Designing a nanobody against a DUF4325 domain-containing protein

The starting design is a 125-residue nanobody aimed at a DUF4325 domain-containing protein from Pseudomonadota.

Target sequence: MSDVFLAKEFSRHPAGRYKKDGPYSGELFREKYLIPAVDHREAIVVHLDGARGYGSSFLEEAFGGLVRMYSKETVEKFILLDSRDDNLLQRIKSYMQNAKGSDTSPKTRWFGV

Starting nanobody: QVQLVETGGGLVQTGGSLRLSCKASGRTYLILTMGWFRQAPGKERDFVAKISWLLDTTTYADSVKGRFTISRDNASNMVYLLMNNLKPEDTAVYYCAAEVLVRSSGRVLLTTDYWGQGTQVTVSS

Modelled complex:
């Protein structure tokens, strides 16, 4: 299990949906940190504090886009969010809950029933 | 270390209802999942219900679907099990369980499971 401090290791100013929108887009963050965690089945804690703000396009593409690629059940096993900002956490949860994902869910260790 | 404390067990008539509560306290980094298991006399401990912490995804054992509801309060690290239409076969010791992420040393993160002491639920005929 690993972690990433988004403001320190990616950008203090994450912005844009796609890589074509700039160097610190939601697509790039997903590709660099989130997809590898899911593919290698190694959970990652994303520390969200310290950035100067998060746009809706960034958050929806990074986290909603991840759910579109896999499933809600798969993503929540490997993606953990840490922030003091409850409103930010609820925004991200909403994007992930509203994203259309695959219907397949891998089993967990002791809750896999 | 995390402590899980169950409350709300007791004696109830068939068809009755109970609500179990579980509070997670102590040093937690991140809760991943919380849930309920039960153990009837002479039987193995069986899964009842679980809820994921990120997306509130719920899962129920077939034997309790439609009768039991798991929910949580994020602000207080509380999880609840509302048990409706109780039957004698629901008689068991009910255990709260949590899958918790802990930080060991440096950037080392480990998953650890915690269990409560259990609370007795008795459903009389």
């Amino acid at each position: 299990m690993s972690d990433v401090f988004l403001a320190k290791e990616f950008s203090r100013h994450p912005a844009g949906r796609y890589k074509k929108d700039g160097p610190y887009s939601g697509e790039l963050f997903r590709e660099k940190y989130l997809i590898p965690a899911v593919d290698h089945r190694e959970a990652i804690v994303v520390h969200l504090d310290g950035a100067r703000g998060y746009g809706s396009s960034f958050l929806e593409e990074a986290f909603g886009g991840l759910v579109r690629m896999y499933s809600k059940e798969t993503v929540e096993k490997f993606i953990l969010l840490d922030s003091r900002d409850d409103n930010l956490l609820q925004r991200i949860k909403s994007y992930m809950q509203n994203a259309k994902g695959s219907d397949t869910s891998p089993k967990t260790r002791w809750f896999g029933v | 270390q995390v402590q899980l404390v169950e409350t709300g067990g007791g004696l109830v008539q068939t068809g009755g209802s109970l609500r179990l509560s579980c509070k997670a306290s102590g040093r937690t980094y991140l809760i991943l999942t919380m849930g309920w298991f039960r153990q009837a006399p002479g039987k193995e401990r069986d899964f009842v219900a679980k809820i994921s912490w990120l997306l509130d995804t719920t899962t129920y054992a077939d034997s309790v679907k439609g009768r039991f509801t798991i929910s949580r309060d994020n602000a207080s690290n509380m999880v609840y099990l509302l048990m409706n239409n109780l039957k004698p076969e629901d008689t068991a010791v009910y255990y709260c369980a949590a899958e918790v992420l802990v930080r060991s040393s440096g950037r080392v993160l480990l998953t650890t499971d915690y269990w409560g002491q259990g609370t007795q639920v008795t459903v009389s005929s």

All structures and changes in binding here are predicted rather than measured. Residues are numbered sequentially along each chain, not by an antibody scheme, and every substitution is in the binder.

The binder's CDR1 loop rests on the target's strand residues Val45 and Leu80. CDR2 lies against helices carrying the target's Glu76, Lys93 and Met96. CDR3 reaches the target's N-terminus and, with framework residues Phe37 and Phe47, meets the target's tail around Trp110 and Phe111. This is the first working design, against which substitutions are compared until another replaces it.

Statement: changing glycine 35 to tryptophan and glutamate 99 to valine would impair recognition of the target. True?

Result: True, recognition is predicted to suffer, and neither is kept. No reliable pose emerges. Valine cannot make Glu99's salt bridge to the target's Arg109, and tryptophan adds considerable bulk, so either could be responsible.

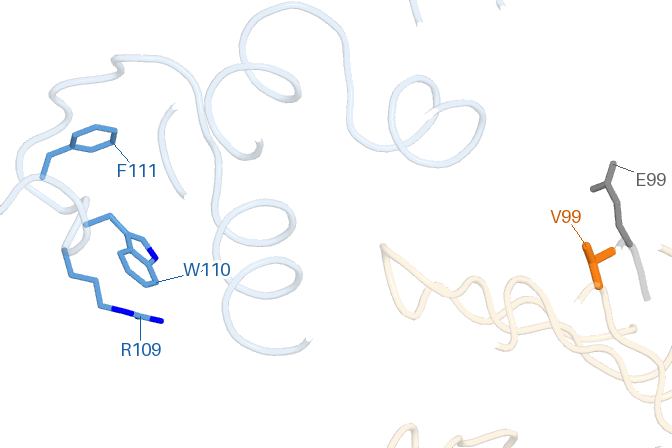
Glutamate 99 to valine near the target's Arg109, Trp110 and Phe111, with the old side chain gray, the new one orange and target residues blue. Only one of the repeated predictions is pictured each time, with dashes for its possible hydrogen bonds; a bond that most other predictions lack is treated as absent in the text.

If we change threonine 111 to proline, do we lose affinity?

Result: Yes, predicted affinity falls, and threonine stays. This CDR3 residue only grazes the target's Met1 and Arg109, yet the proline design has no dependable pose. Proline may restrict the loop's shape.

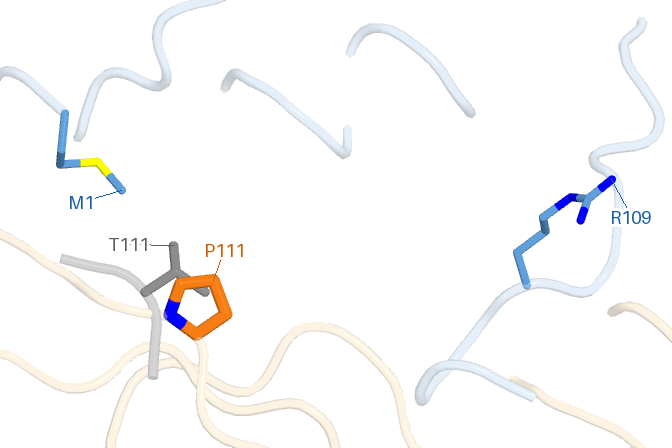
Threonine 111 to proline, with the target's Met1 and Arg109.

Tell me whether changing leucine 32 to lysine affects how the binder binds the target.

Result: It seems to: predicted binding improves greatly, and this becomes the working design. Leucine packs against the target's Leu80. Lysine keeps that contact, adds packing on the target's Lys77 and hydrogen-bonds to the backbone of its Glu76 and Lys77. A long chain ending in an amine probably suits this mix of nonpolar surface and backbone oxygens. The pose also shifts, rearranging contacts in all three loops.

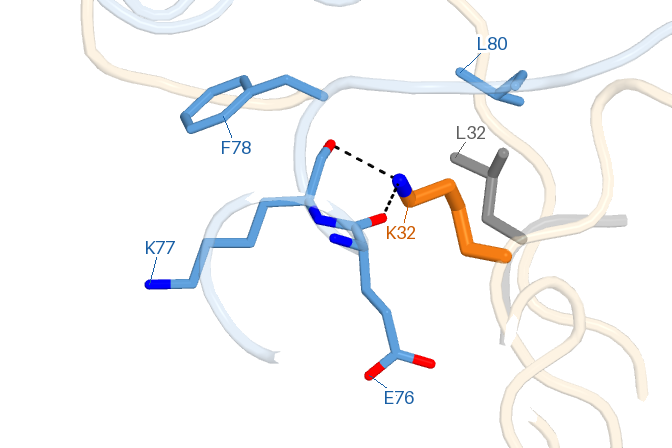
Leucine 32 to lysine, with the target's Glu76, Lys77, Phe78 and Leu80.

Statement: changing threonine 33 to alanine and leucine 101 to alanine would impair recognition. True?

Result: Not true; modelled recognition improves, and both are carried forward. Ala33 brushes the target's Trp110, while Ala101 gives up most of leucine's packing on the target's Met1 and Leu80. The binder's Arg103 regains a salt bridge to the target's Asp3, lost when the pose shifted. Smaller side chains may let the loops settle, though neither substitution can be credited alone.

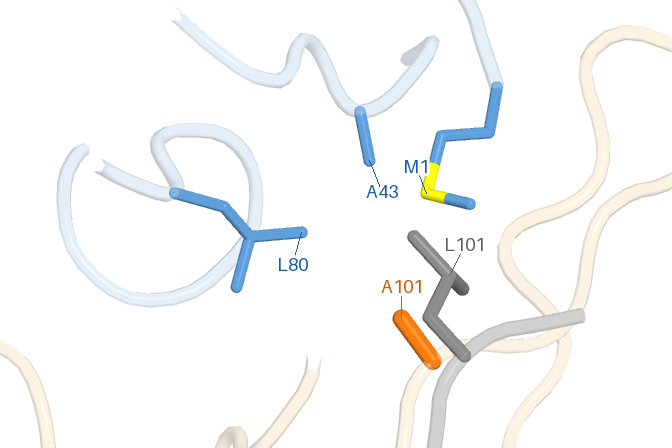
Leucine 101 to alanine, with the target's Met1, Ala43 and Leu80.

If we change leucine 55 to phenylalanine and glutamate 99 to valine, do we lose affinity?

Result: Yes, predicted affinity falls sharply, and both are dropped. Phe55 keeps leucine's packing partners but loses a backbone hydrogen bond to the target's Gln97, and neighbouring Leu54 loses packing. Val99 lacks glutamate's contact with the target's Trp110. Two parts of the interface suffer at once.

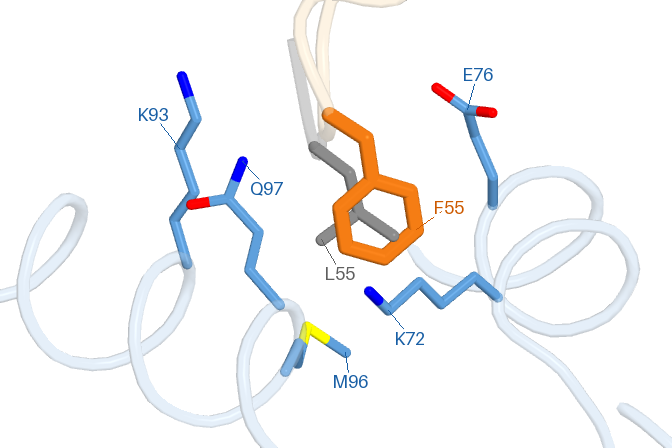
Leucine 55 to phenylalanine, with the target's Lys72, Glu76, Lys93, Met96 and Gln97.

Tell me whether changing leucine 109 to proline affects binding.

Result: It doesn't appear to in the prediction, and leucine stays. Packing moves from the target's Lys77 to its Ala43 and Phe78, apparently an even trade.

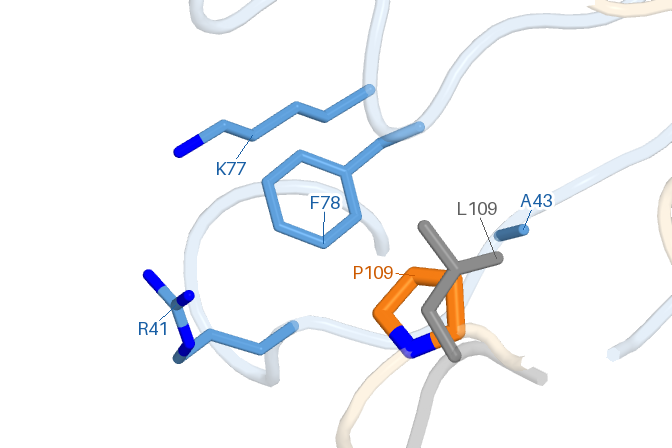
Leucine 109 to proline, with the target's Arg41, Ala43, Lys77 and Phe78.

Statement: changing alanine 101 to leucine and threonine 111 to glutamate would impair recognition. True?

Result: True, predicted recognition is much poorer, and neither is kept. Leu101 packs on the target's Leu80 again, and position 111 has no steady partner before or after. The binder's Phe37 and Ala97 lose the target's Trp110, suggesting that a local gain comes at the tail's expense.

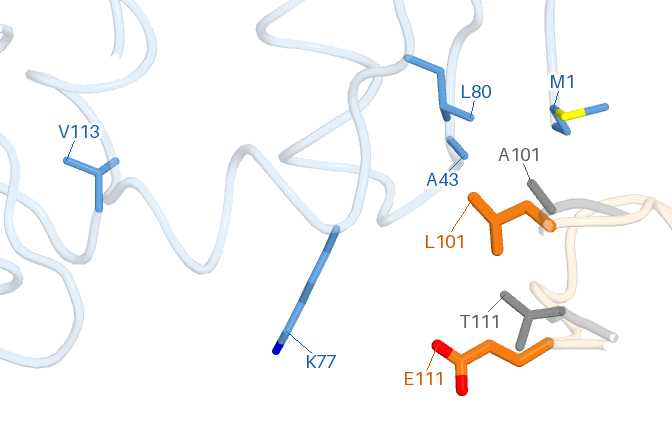
Alanine 101 to leucine and threonine 111 to glutamate, with the target's Met1, Ala43, Lys77, Leu80 and Val113.

If we change valine 108 to glycine and aspartate 113 to phenylalanine, do we lose affinity?

Result: No, we are predicted to gain it, and both join the working design. Valine makes no lasting contact, whereas Gly108 forms a backbone hydrogen bond with the target's Arg41. Asp113 by now only skims the target's Trp110, but Phe113 packs on both Trp110 and Phe111. The binder's Ala33, Phe47 and Glu99 also gain contacts with that tryptophan, though Ala97 loses its packing. Backbone flexibility and aromatic packing may both contribute.

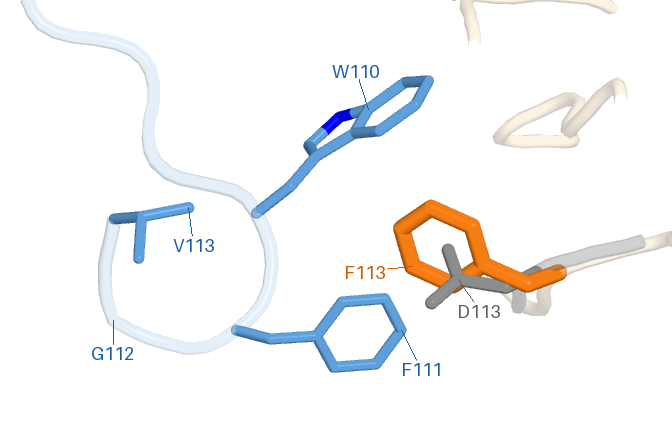
Aspartate 113 to phenylalanine, with the target's Trp110, Phe111, Gly112 and Val113.

Tell me whether changing leucine 54 to phenylalanine and glycine 106 to arginine affects binding.

Result: It seems to: computed binding weakens, and both are dropped. Phe54 keeps the target's Leu81 and Met96 but trades Val75 and Glu76 for Ile92 and Lys93. The binder's Thr57 loses its hydrogen bond to that glutamate, so the ring may displace CDR2. Arg106 finds no partner where glycine made slight contact.

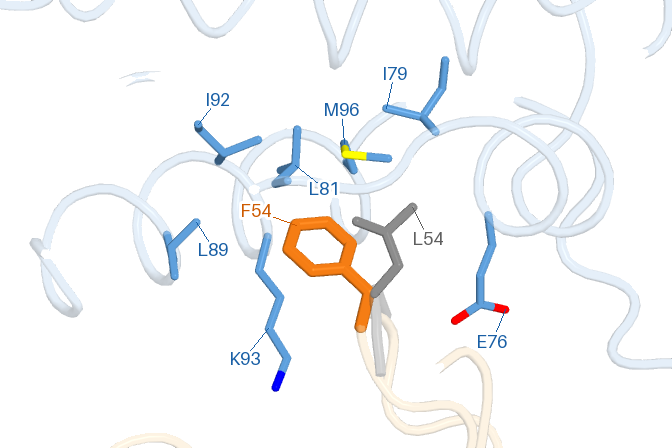
Leucine 54 to phenylalanine, with target residues including Glu76, Leu81, Ile92, Lys93 and Met96.

Statement: changing serine 52 to histidine would impair recognition. True?

Result: True, predicted recognition declines, and serine stays. Its hydroxyl hydrogen-bonds to the target's Glu76, whereas histidine merely packs there. The binder's Leu55 also loses its backbone bond to that glutamate, suggesting that the spot suits a small donor.

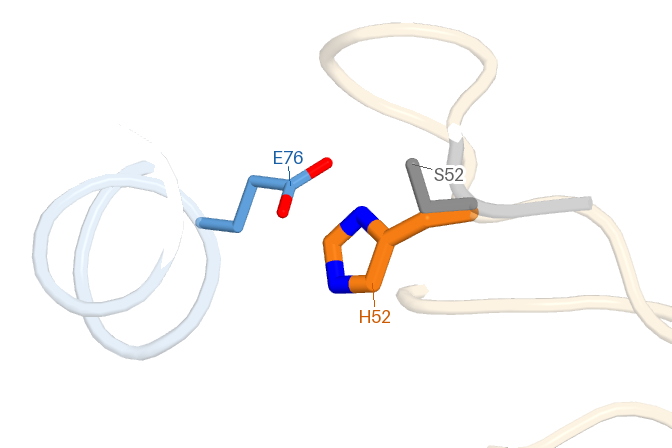
Serine 52 to histidine, with the target's Glu76.

If we change leucine 54 to arginine and alanine 97 to leucine, do we lose affinity?

Result: Yes, predicted affinity drops steeply, and neither is kept. No trustworthy pose is found. Arginine puts a charge where leucine meets the target's nonpolar Val75, Leu81 and Met96, and Leu97 adds bulk near the target's Trp110. Either could disrupt the fit.

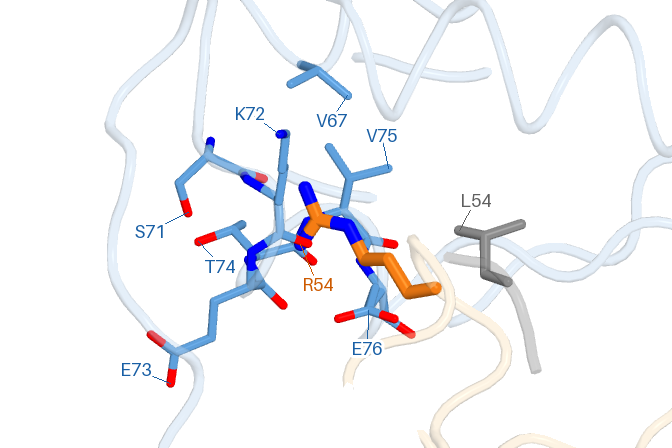
Leucine 54 to arginine, laid onto the earlier design's pose, with target residues including Lys72, Val75 and Glu76.

Tell me whether changing tryptophan 53 to glycine and phenylalanine 113 to aspartate affects binding.

Result: It seems to: modelled binding weakens, and both are dropped. Gly53 loses only a light touch on the target's Lys93. Asp113 loses the packing on the target's Trp110 and Phe111, and other binder contacts with that pair disappear too. This looks the likelier cause, but it is not isolated.

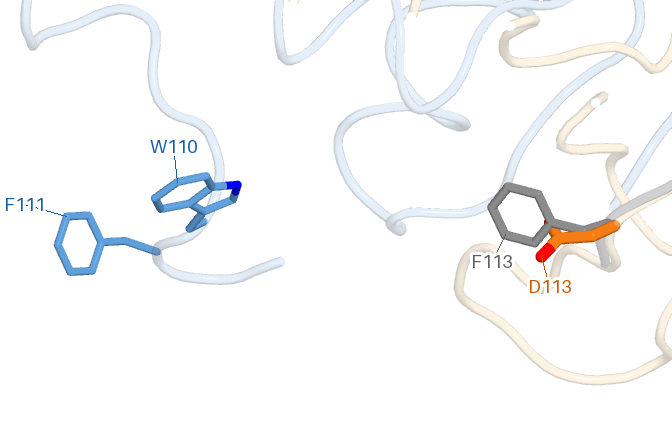
Phenylalanine 113 to aspartate, with the target's Trp110 and Phe111.

Statement: changing leucine 30 to phenylalanine and leucine 109 to phenylalanine would impair recognition. True?

Result: True, recognition is predicted to worsen, and both leucines stay. Phe30 still packs on the target's Met1, and Phe109 adds the target's Phe78 to its Lys77 contact. The binder's Thr57 loses its bond to the target's Glu76, but the contacts offer no clear explanation.

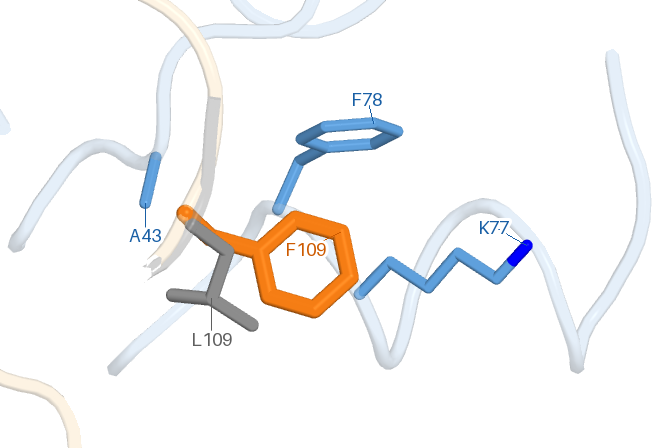
Leucine 109 to phenylalanine, with the target's Ala43, Lys77 and Phe78.

If we change aspartate 56 to tyrosine and leucine 109 to phenylalanine, do we lose affinity?

Result: Yes, computed affinity falls, and neither is kept. Tyr56 packs on the target's Lys93 but cannot make aspartate's salt bridge. Phe109 again broadens its packing, and the binder's Thr57 again loses its bond to the target's Glu76. The added packing apparently fails to offset the lost polar contacts.

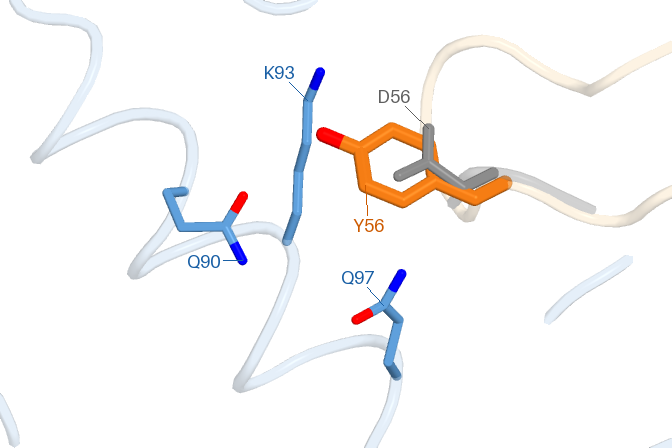
Aspartate 56 to tyrosine, with the target's Gln90, Lys93 and Gln97.

Tell me whether changing aspartate 56 to glutamine affects binding.

Result: It seems to: predicted binding weakens, and aspartate stays. Neutral glutamine loses the salt bridge to the target's Lys93 and only brushes its Glu76 and Gln90. The binder's Leu54 and Leu55 each lose a packing contact, suggesting that the charge pair helps seat CDR2.

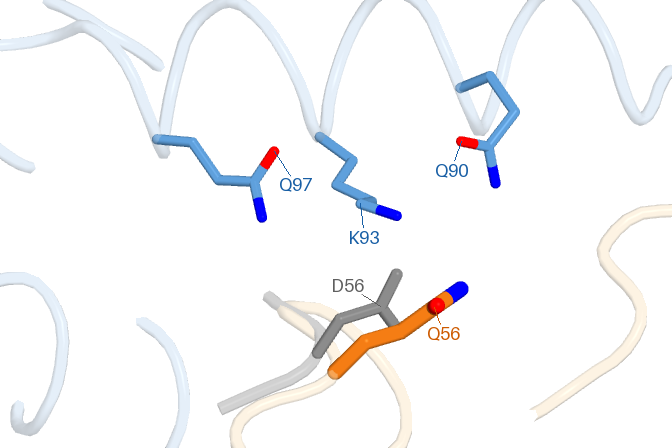
Aspartate 56 to glutamine, with the target's Gln90, Lys93 and Gln97.

Statement: changing leucine 110 to glutamate would impair recognition. True?

Result: Not true; predicted recognition stays about level, and leucine is retained. Neither side chain steadily touches the target, which probably explains the tolerance.

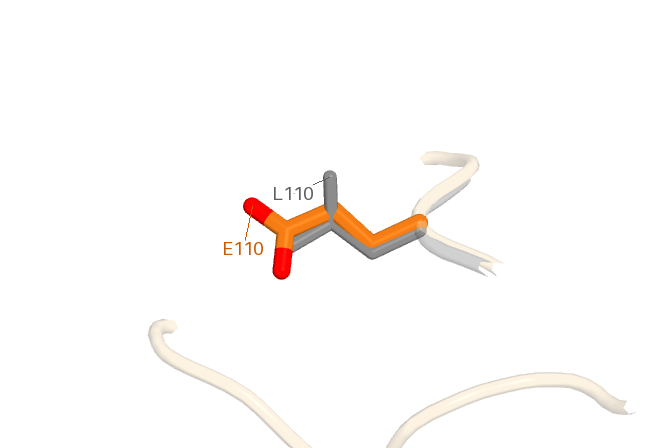
Leucine 110 to glutamate, with no target residue close enough to be drawn.

If we change leucine 55 to phenylalanine and phenylalanine 113 to aspartate, do we lose affinity?

Result: Yes, modelled affinity falls, and both are dropped. Phe55 keeps leucine's contacts and adds packing on the target's Gln97. This time Asp113 pairs with the target's Arg109 and hydrogen-bonds to its Trp110, but it leaves the target's Phe111, and the binder's Ala33 and Phe47 lose that tryptophan. Polar contacts may be a poor replacement for aromatic packing here, although Phe55 could share the blame.

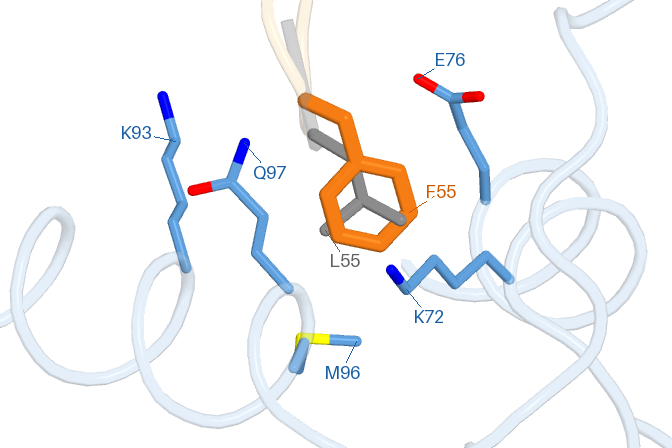
Leucine 55 to phenylalanine, with the target's Lys72, Glu76, Lys93, Met96 and Gln97.

Tell me whether changing aspartate 56 to glutamine and glutamate 99 to asparagine affects binding.

Result: It seems to: predicted binding weakens greatly, and neither is kept. Gln56 touches the target's Lys93 without a salt bridge. The shorter Asn99 loses glutamate's hydrogen bond and packing with the target's Trp110, which also slips from the binder's Ala33, Phe37 and Phe47. The drop exceeds that with Gln56 alone, suggesting that Glu99 matters too.

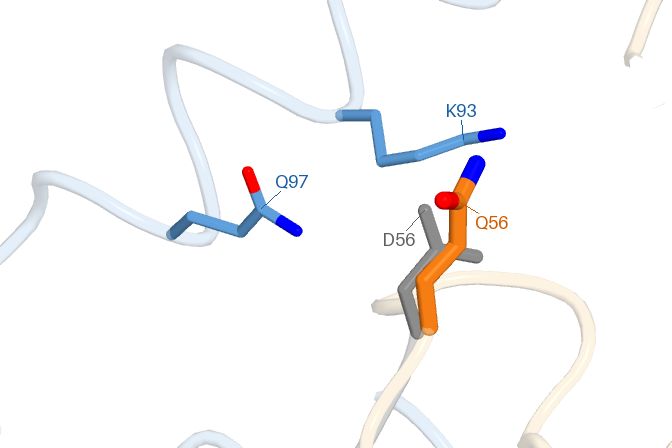
Aspartate 56 to glutamine, with the target's Lys93 and Gln97.

The best design overall carries leucine 32 to lysine, threonine 33 to alanine, leucine 101 to alanine, valine 108 to glycine and aspartate 113 to phenylalanine. It is predicted to bind far better than the start, with a confidently modelled interface.

Final nanobody: QVQLVETGGGLVQTGGSLRLSCKASGRTYLIKAMGWFRQAPGKERDFVAKISWLLDTTTYADSVKGRFTISRDNASNMVYLLMNNLKPEDTAVYYCAAEVAVRSSGRGLLTTFYWGQGTQVTVSS

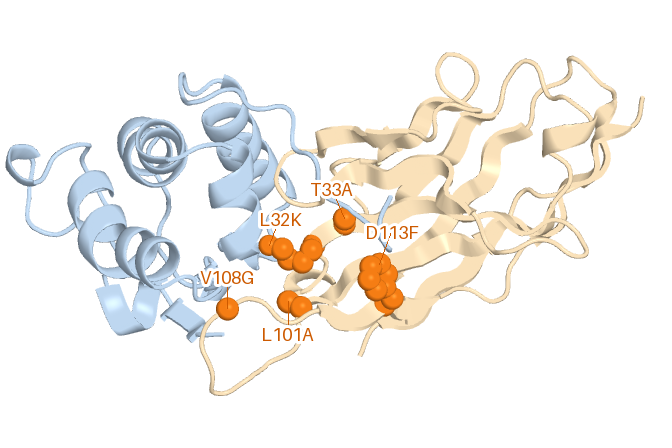
The whole final complex, with the target pale blue, the binder pale orange and side chains that differ from the start as orange spheres.

The predictions favor a binder with lysine at 32, reaching the backbone of the target's Glu76 and Lys77. In CDR2 they favor a small hydroxyl at 52 for the target's Glu76, leucines at 54 and 55 against the patch around its Met96, and a negative charge at 56 for its Lys93. Around the target's Trp110 and Phe111, they favor binder aromatics at 37, 47 and 113, with glutamate at 99. Small binder residues at 33, 101 and 108 also do well, though each arrived with another substitution.

The predictions argue against histidine at binder position 52, removing the charge at 56, and proline at 111. On the weaker evidence of paired substitutions, they also discourage replacing Glu99, returning 113 to aspartate, and putting larger side chains at 54, 55 or 109.